Fitting a nanobody to a Nocardia nuclease

A surface made mostly of loops, where carboxylates and arginines lie among aromatic rings, poses a chemical problem: a binder must cover the greasy parts while repaying every polar group it strips of water. The target here, a thermonuclease family protein from Nocardia, offered such a site. All structures and outcomes below were predicted by a model, and experiments might tell a different story.

Target sequence: MSRVIDGDTVAILRDSSEVKIRMLGLDTPETEDPRTPVQCFGAEAAHHATALLAHKRVLVRPDPSQDRTDRYGRLLAYVWVDGALFNLDQIAQGFGYEYTYSPSHPYRYQREFHAAARYARAHDLGLWSPATCNGVTD

Starting nanobody: QVQLVESGGGLVRPGGSLRLSCAASGSISSDLSMGWYRQAPGKQRELVARILPTGNTKYADSVKGRFTISRDNAKNAVYLQMNSLKPEDTAVYYCNARRGVKRSDSYWGQGTQVTVSS

Modelled complex:
């Protein structure tokens, strides 16, 4: 894993080239846009991704039911680290929201991601806590 | 493509009330985050209130206790009940809808004028 760009976006080295990965099913608060204010919990989501992914070998798996890349050229994929699905972990711990790009074309783990989002909200984890964002990152 | 239509703005005396409405139309899902922003002349646009599909809300400190945001998820509509209006509330009020959390994924209405004046 080359670097963490923000809580839902990383870069890896593949054959000596850097490839940007946009994690499927996950949307974390913004932290990297200098033109807009940092959203609540954006830094926390990026730090969590760094703590779990930095200097580790990750498995990157596209979803055949979804586009391979987004309009910015980033690879749309699931990221696995230490046997765990990191996209799911970010949601379950309250570092981001579940994100469905196309409701008519659900992604492979959508049911699990919805359950993780309900879990994080029900337990006031991360951004869902009244002490942090109360679920609203603006 | 999402289109937002605001209504309910107008002129009201201090202490009065208004109810703003915003309906989203076009190809939309019930998972939009919706809210109200306002911009007074010479000032930056500011968040007034936001509501998630889950019902979670956030209010600007200046309107807490006076304004109430609500939504109808079936219609993807959002409402702002504005009570105890003050001259400082005079502004153009904009409806906002956002898919996901990033501000770049926002849709904006054209705005409705609210004027609080004697």
């Amino acid at each position: 894993m080359s670097r963490v760009i923000d809580g839902d976006t990383v870069a890896i080295l593949r054959d000596s080239s850097e490839v940007k990965i946009r994690m499927l099913g996950l949307d974390t608060p913004e932290t990297e846009d200098p033109r807009t204010p940092v959203q609540c919990f954006g830094a926390e989501a990026a730090h969590h991704a760094t703590a779990l992914l930095a200097h580790k070998r990750v498995l990157v798996r596209p979803d055949p039911s979804q586009d391979r890349t987004d309009r910015y050229g980033r690879l749309l994929a699931y990221v696995w680290v230490d046997g765990a699905l990191f996209n799911l972990d970010q949601i379950a711990q309250g570092f981001g929201y579940e994100y469905t790009y196309s409701p008519s074309h659900p992604y492979r783990y959508q049911r699990e991601f919805h359950a993780a989002a309900r879990y994080a909200r029900a337990h006031d984890l991360g951004l869902w806590s009244p002490a942090t964002c109360n679920g609203v990152t603006d | 493509q999402v289109q937002l239509v605001e209504s309910g703005g107008g002129l009201v005396r201090p202490g009065g009330s208004l109810r703003l409405s915003c309906a989203a139309s076009g190809s939309i899902s019930s998972d939009l985050s919706m809210g109200w922003y306002r911009q007074a002349p010479g000032k930056q646009r500011e968040l007034v209130a936001r509501i998630l599909p889950t019902g979670n809300t956030k209010y600007a400190d200046s309107v807490k206790g006076r304004f109430t945001i609500s939504r109808d998820n079936a219609k993807n509509a959002v409402y702002l009940q504005m009570n105890s209006l003050k001259p400082e509330d005079t502004a153009v009020y904009y409806c906002n809808a956002r898919r996901g959390v990033k501000r770049s994924d926002s849709y904006w209405g054209q705005g409705t004028q609210v004027t609080v004046s004697s």

Residues are numbered sequentially along each chain, not by an antibody scheme. The starting nanobody could not be placed on the target with confidence. Each mutant was made from, and compared with, the current lead, the best design up to that point.

Provided V101T was present, the binder's predicted hold on the target tightened. A defined pose appeared, with Thr101 of CDR3 hydrogen bonding through its backbone to target Asp27 and Gln39, and through its side chain to Asp27 and the Thr28 backbone. It also lay against target Tyr97. Threonine is shaped like valine but has a hydroxyl, which presumably suited these polar neighbours. This mutant became the current lead.

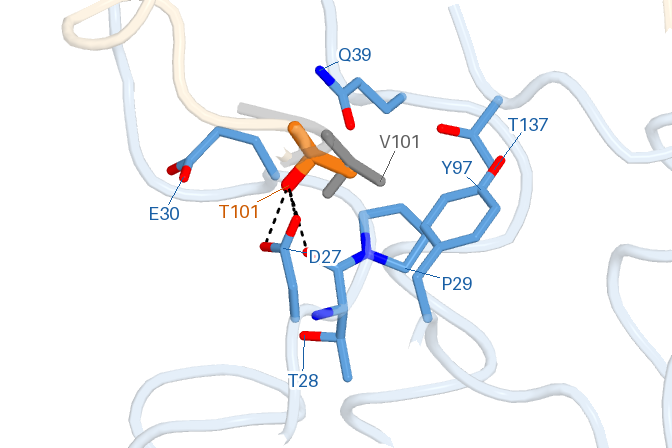
V101T near target Asp27, Thr28, Gln39 and Tyr97, with the old side chain gray, the new one orange and target residues blue. Here and below, any dashes link polar atoms that lie close in one sampled model; the description keeps to bonds found in a majority of the models.

S104Y probably made no difference to computed binding. Ser104 in CDR3 had only grazed target Arg71 and Tyr72. The new ring rested on Tyr72, but that contact apparently added little, and the mutation was not kept.

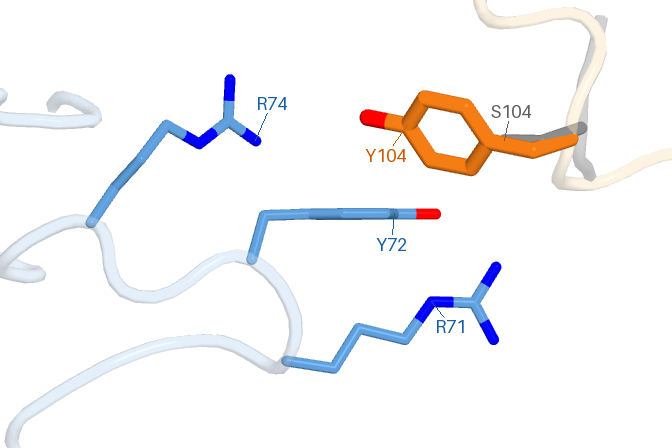
S104Y beside target Arg71, Tyr72 and Arg74.

The mutant with I28V and T54V showed a predicted gain in affinity. Position 28 in CDR1 made no lasting contact either way. In CDR2, Thr54 had leaned on target Arg121; Val54 also reached Trp128 and hydrogen bonded to Arg121 through its backbone, while binder Asn56 bonded to the same arginine. A nonpolar side chain plausibly suited the indole, though neither mutation was tested alone. Both were carried forward.

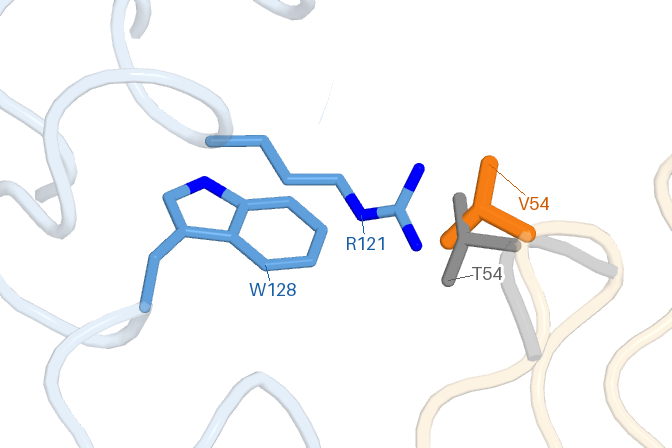
T54V with target Arg121 and Trp128.

Per the model, V54Y with T101P probably lowered affinity. Tyr54 still touched target Arg121 and Trp128, but the CDR2 hydrogen bonds to Arg121 disappeared. Pro101 stayed against target Asp27 and Tyr97 yet made none of threonine's hydrogen bonds, as fits a residue lacking both hydroxyl and backbone NH. Either change could have been costly, and the lead stood.

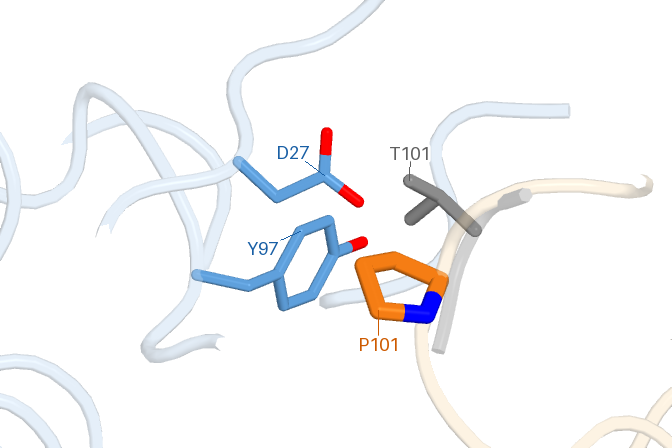
T101P near target Asp27 and Tyr97, with the old binder laid onto the new pose.

With N56I and G100V present, the predicted hold loosened greatly, and no reliable pose remained. Isoleucine could not replace the hydrogen bonds from Asn56 to target Arg121 and the Asn134 backbone. Gly100 had hardly touched the target, but a branched residue there may have distorted CDR3 next to Thr101.

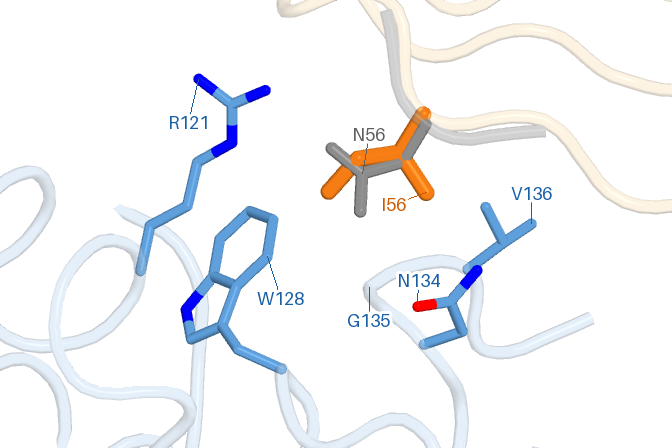
N56I laid onto the earlier pose, near target Arg121, Trp128 and Asn134.

K58R with R103G probably impaired binding in the model. Arg58 in CDR2 did what lysine had done, lying on target Val136 and Asp138 and bonding to the Asp138 backbone. Position 103 in CDR3 had no persistent contact before or after, so the contacts did not explain the decline.

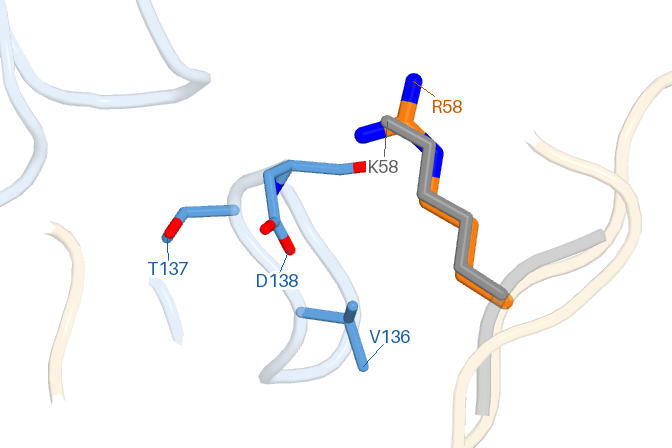
K58R beside target Val136, Thr137 and Asp138.

Mutant T101F showed a large predicted loss in affinity, and its pose became uncertain. Phenylalanine removed the hydroxyl that had bonded to target Asp27 and the Thr28 backbone, and its ring was probably too bulky for the space.

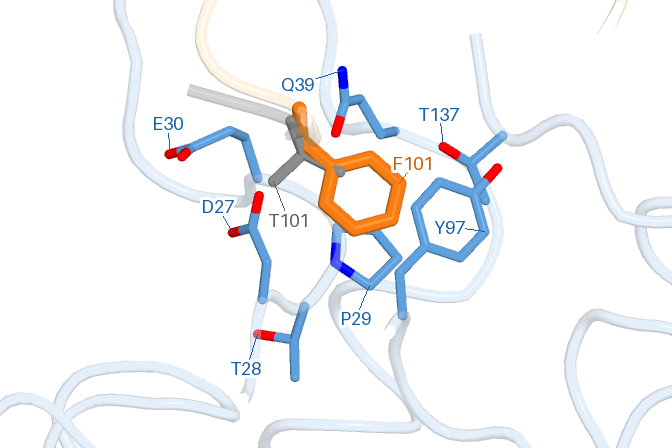
T101F among target Asp27, Thr28, Pro29, Gln39 and Tyr97.

According to the model, S29T with T101K probably lowered affinity sharply, again leaving no dependable pose. Ser29 in CDR1 had merely brushed target Pro103, so suspicion fell on position 101, though it was not isolated. Lysine might seem a natural partner for target Asp27, but its long chain was unlikely to reproduce threonine's close hydrogen bonds.

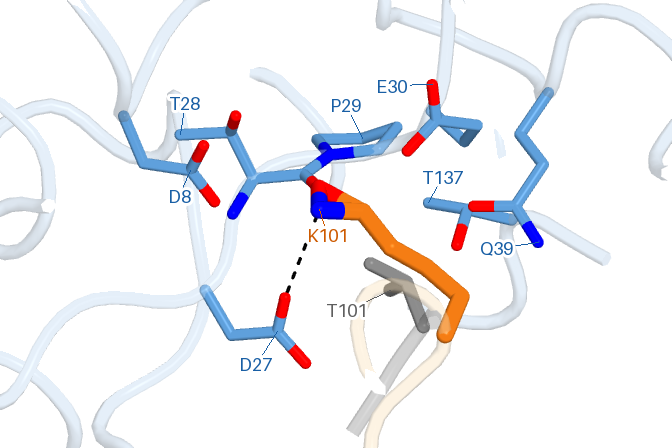
T101K among target Asp8, Asp27, Thr28 and Glu30.

With D105G in place, the predicted hold stayed about the same. Asp105 in CDR3 had formed a salt bridge with target Arg71, whereas glycine made no regular contact. An ion pair often gains little over leaving both charges in water, which may have applied here. The mutation was not kept.

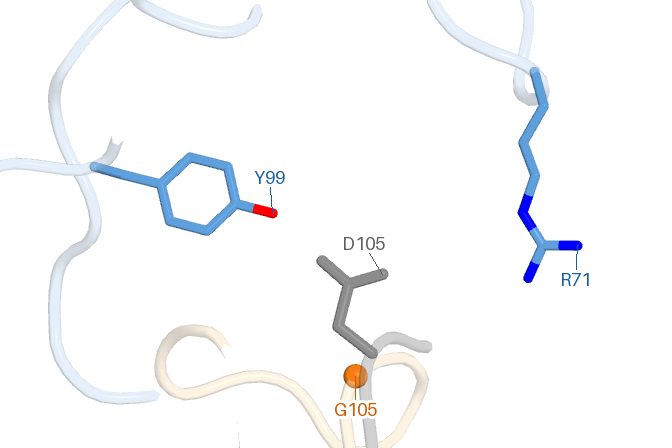
D105G near target Arg71 and Tyr99.

K58R alone probably made no difference to modelled binding, and the lead was unchanged. Arginine again lay on target Val136 and Asp138, this time without the backbone hydrogen bond. The result pointed to R103G, alone or in combination, as the source of the earlier decline, perhaps because glycine made CDR3 too flexible.

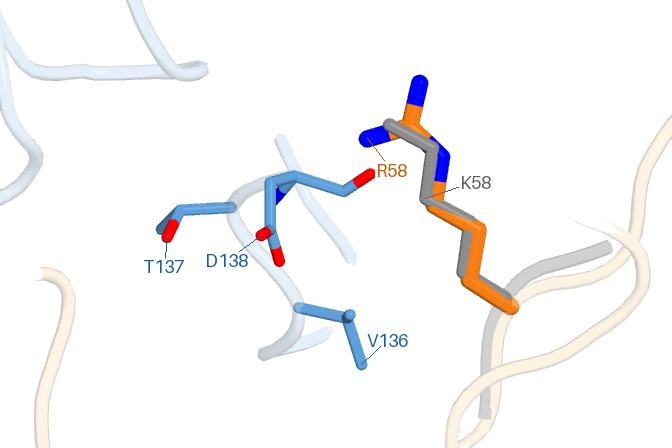
K58R with target Val136, Thr137 and Asp138.

The mutant combining S29I, R50Q and S104W suffered a large predicted loss in affinity and could not be positioned reliably. Both serines had been marginal to the interface, but Arg50 in CDR2 had covered target Val136 and formed a salt bridge with Asp138. Losing that charge was a plausible cause, although crowding by either larger residue could not be excluded.

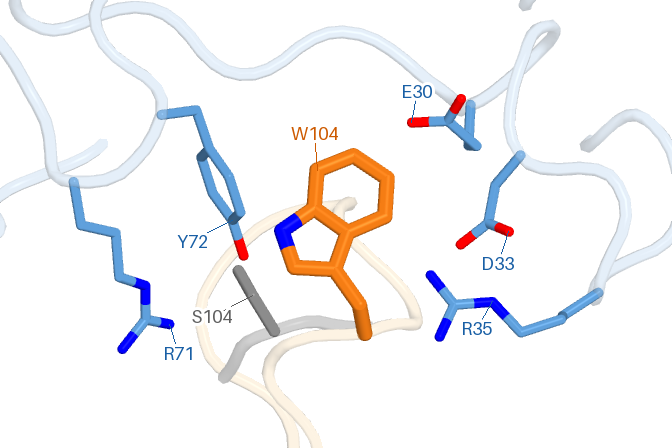
S104W laid onto the earlier pose, near target Arg35, Arg71 and Tyr72.

Per the model, D31L with L52I probably boosted affinity. Asp31 in CDR1 had skimmed target Thr100, and leucine made no stable contact. In CDR2, Ile52 kept leucine's contact with target Trp128 but exchanged Val136 for Gly135. Binder Leu32 now met target Tyr97 and Arg50 pressed against Asp138, while the CDR2 hydrogen bonds to Arg121 vanished and binder Asp105 moved near the like charge of target Asp27. Better overall packing may have outweighed those costs. This mutant became the current lead.

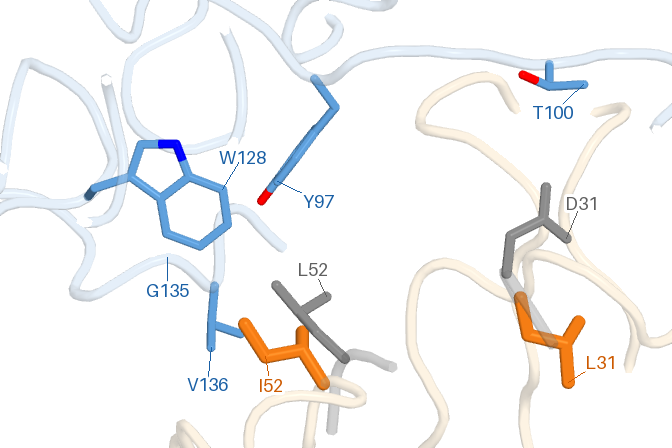
L52I and D31L with target Tyr97, Thr100, Trp128, Gly135 and Val136.

Once R99H was present, the predicted hold loosened. Arg99 in CDR3 had hydrogen bonded to the backbone of target Tyr101; histidine, presumably too short, only grazed target Tyr99. The CDR2 bonds to Arg121 returned without rescuing the mutant.

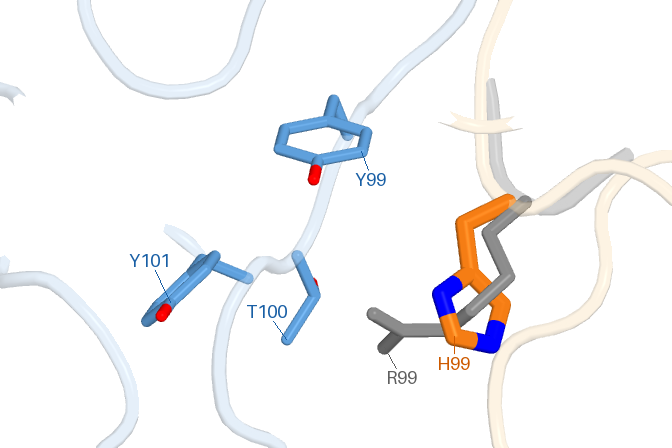
R99H near target Tyr99, Thr100 and Tyr101.

R50G with D105S probably impaired computed binding. Gly50 gave up the salt bridge to target Asp138 and most of the contact with Val136. Ser105 removed the unfavorable charge near target Asp27 but touched nothing steadily. Since deleting the Asp105 side chain had been tolerated on an earlier lead, Arg50 was the likelier loss.

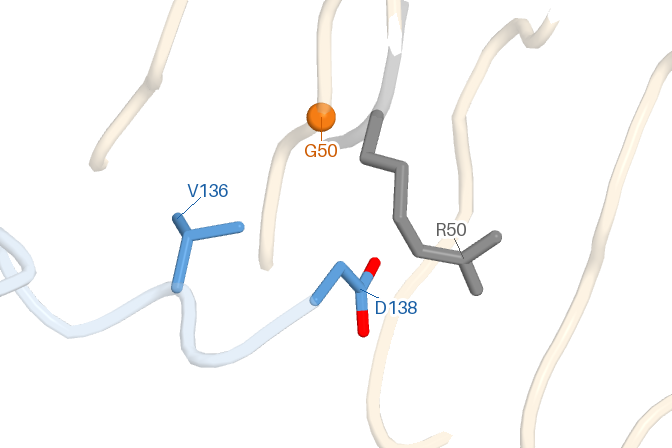
R50G beside target Val136 and Asp138.

S104Y, made on this newer lead, gave a predicted gain in affinity. Where serine had scarcely reached the target, tyrosine lay on Tyr72 and now also hydrogen bonded to Arg74. Binder Asp105 settled against target Tyr99, away from Asp27. The value of a mutation evidently depended on its background, and this time it was kept.

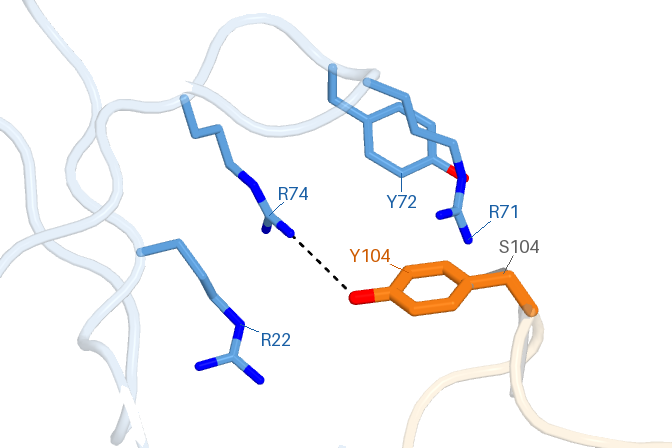
S104Y with target Arg22, Arg71, Tyr72 and Arg74.

In the model, L32I, V54Q and R103F together probably raised affinity. Ile32 in CDR1 retained the contact with target Tyr97, and Gln54 that with Arg121. Arg103 had by now come to lie against target Arg35, positive beside positive; phenylalanine kept the contact without the repulsion, and aromatic rings pair well with arginine. Binder Ser33 gained a hydrogen bond to target Asp138, although Tyr104 lost its bond to Arg74 and Ile52 left Trp128 for Val136. The credit could not be divided, and all three entered the lead.

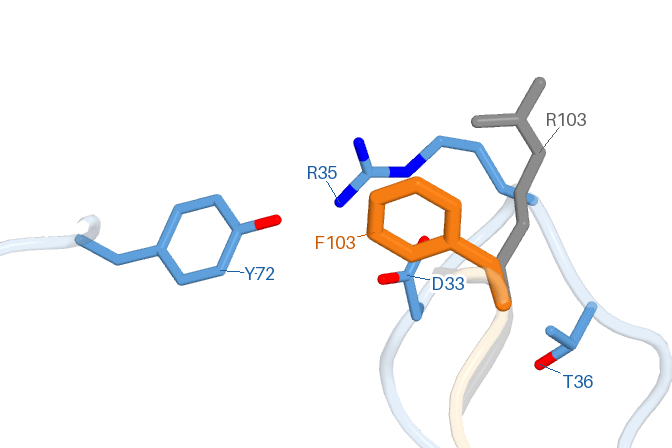
R103F with target Asp33, Arg35, Thr36 and Tyr72.

With K58P and F103A present, the predicted hold loosened greatly. Pro58 still touched target Val136 but lost the hydrogen bond to the Asp138 backbone, and Ala103 offered target Arg35 only a methyl group. Binder Ser33 and Arg50 also lost contacts with Asp138, and Ile32 left target Tyr97, suggesting that proline had disturbed more than its own position. Tyr104 regained its bond to Arg74, but the mutant was dropped.

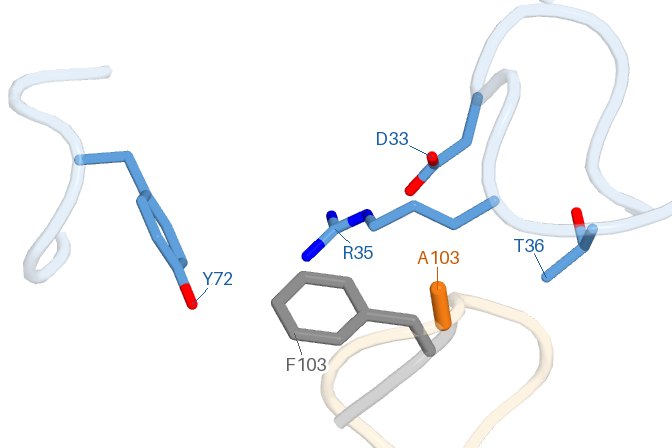
F103A with target Asp33, Arg35, Thr36 and Tyr72.

The best design overall therefore carried I28V, D31L, L32I, L52I, T54Q, V101T, R103F and S104Y. It had a confidently modelled interface and was predicted to bind far better than the start.

Final nanobody: QVQLVESGGGLVRPGGSLRLSCAASGSVSSLISMGWYRQAPGKQRELVARIIPQGNTKYADSVKGRFTISRDNAKNAVYLQMNSLKPEDTAVYYCNARRGTKFYDSYWGQGTQVTVSS

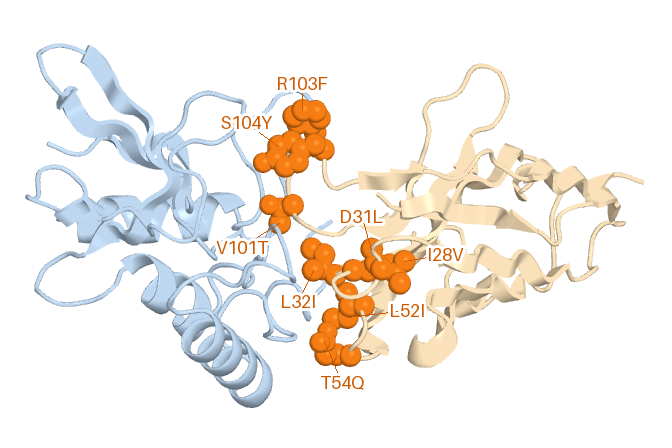
The final complex, with the target pale blue, the binder pale orange and side chains that differ from the start as orange spheres.

The predictions favored a binder anchored in two places. At the acidic loop around target Asp27, they favored a small hydroxyl side chain and a free backbone NH at binder position 101, with binder Lys102 forming salt bridges to target Asp8, Asp27 and Glu30. Around target Asp138, they favored positive charge from binder Arg50 and Arg98, a hydrogen bond from Ser33, and lysine or arginine at 58.

Around these anchors, the preferred design placed aliphatic residues at binder positions 32 and 52 against target Tyr97 and Val136, an asparagine at 56 bonding to target Asn134, a long arginine at 99, and aromatic rings at 103 and 104 against target Arg35 and Tyr72. The clearest things to avoid were a bulky residue at 101 and histidine at 99. Mutants with proline at 58 or 101, glycine or alanine at 103, or no charge at 50 also fared worse, though always in company with other mutations.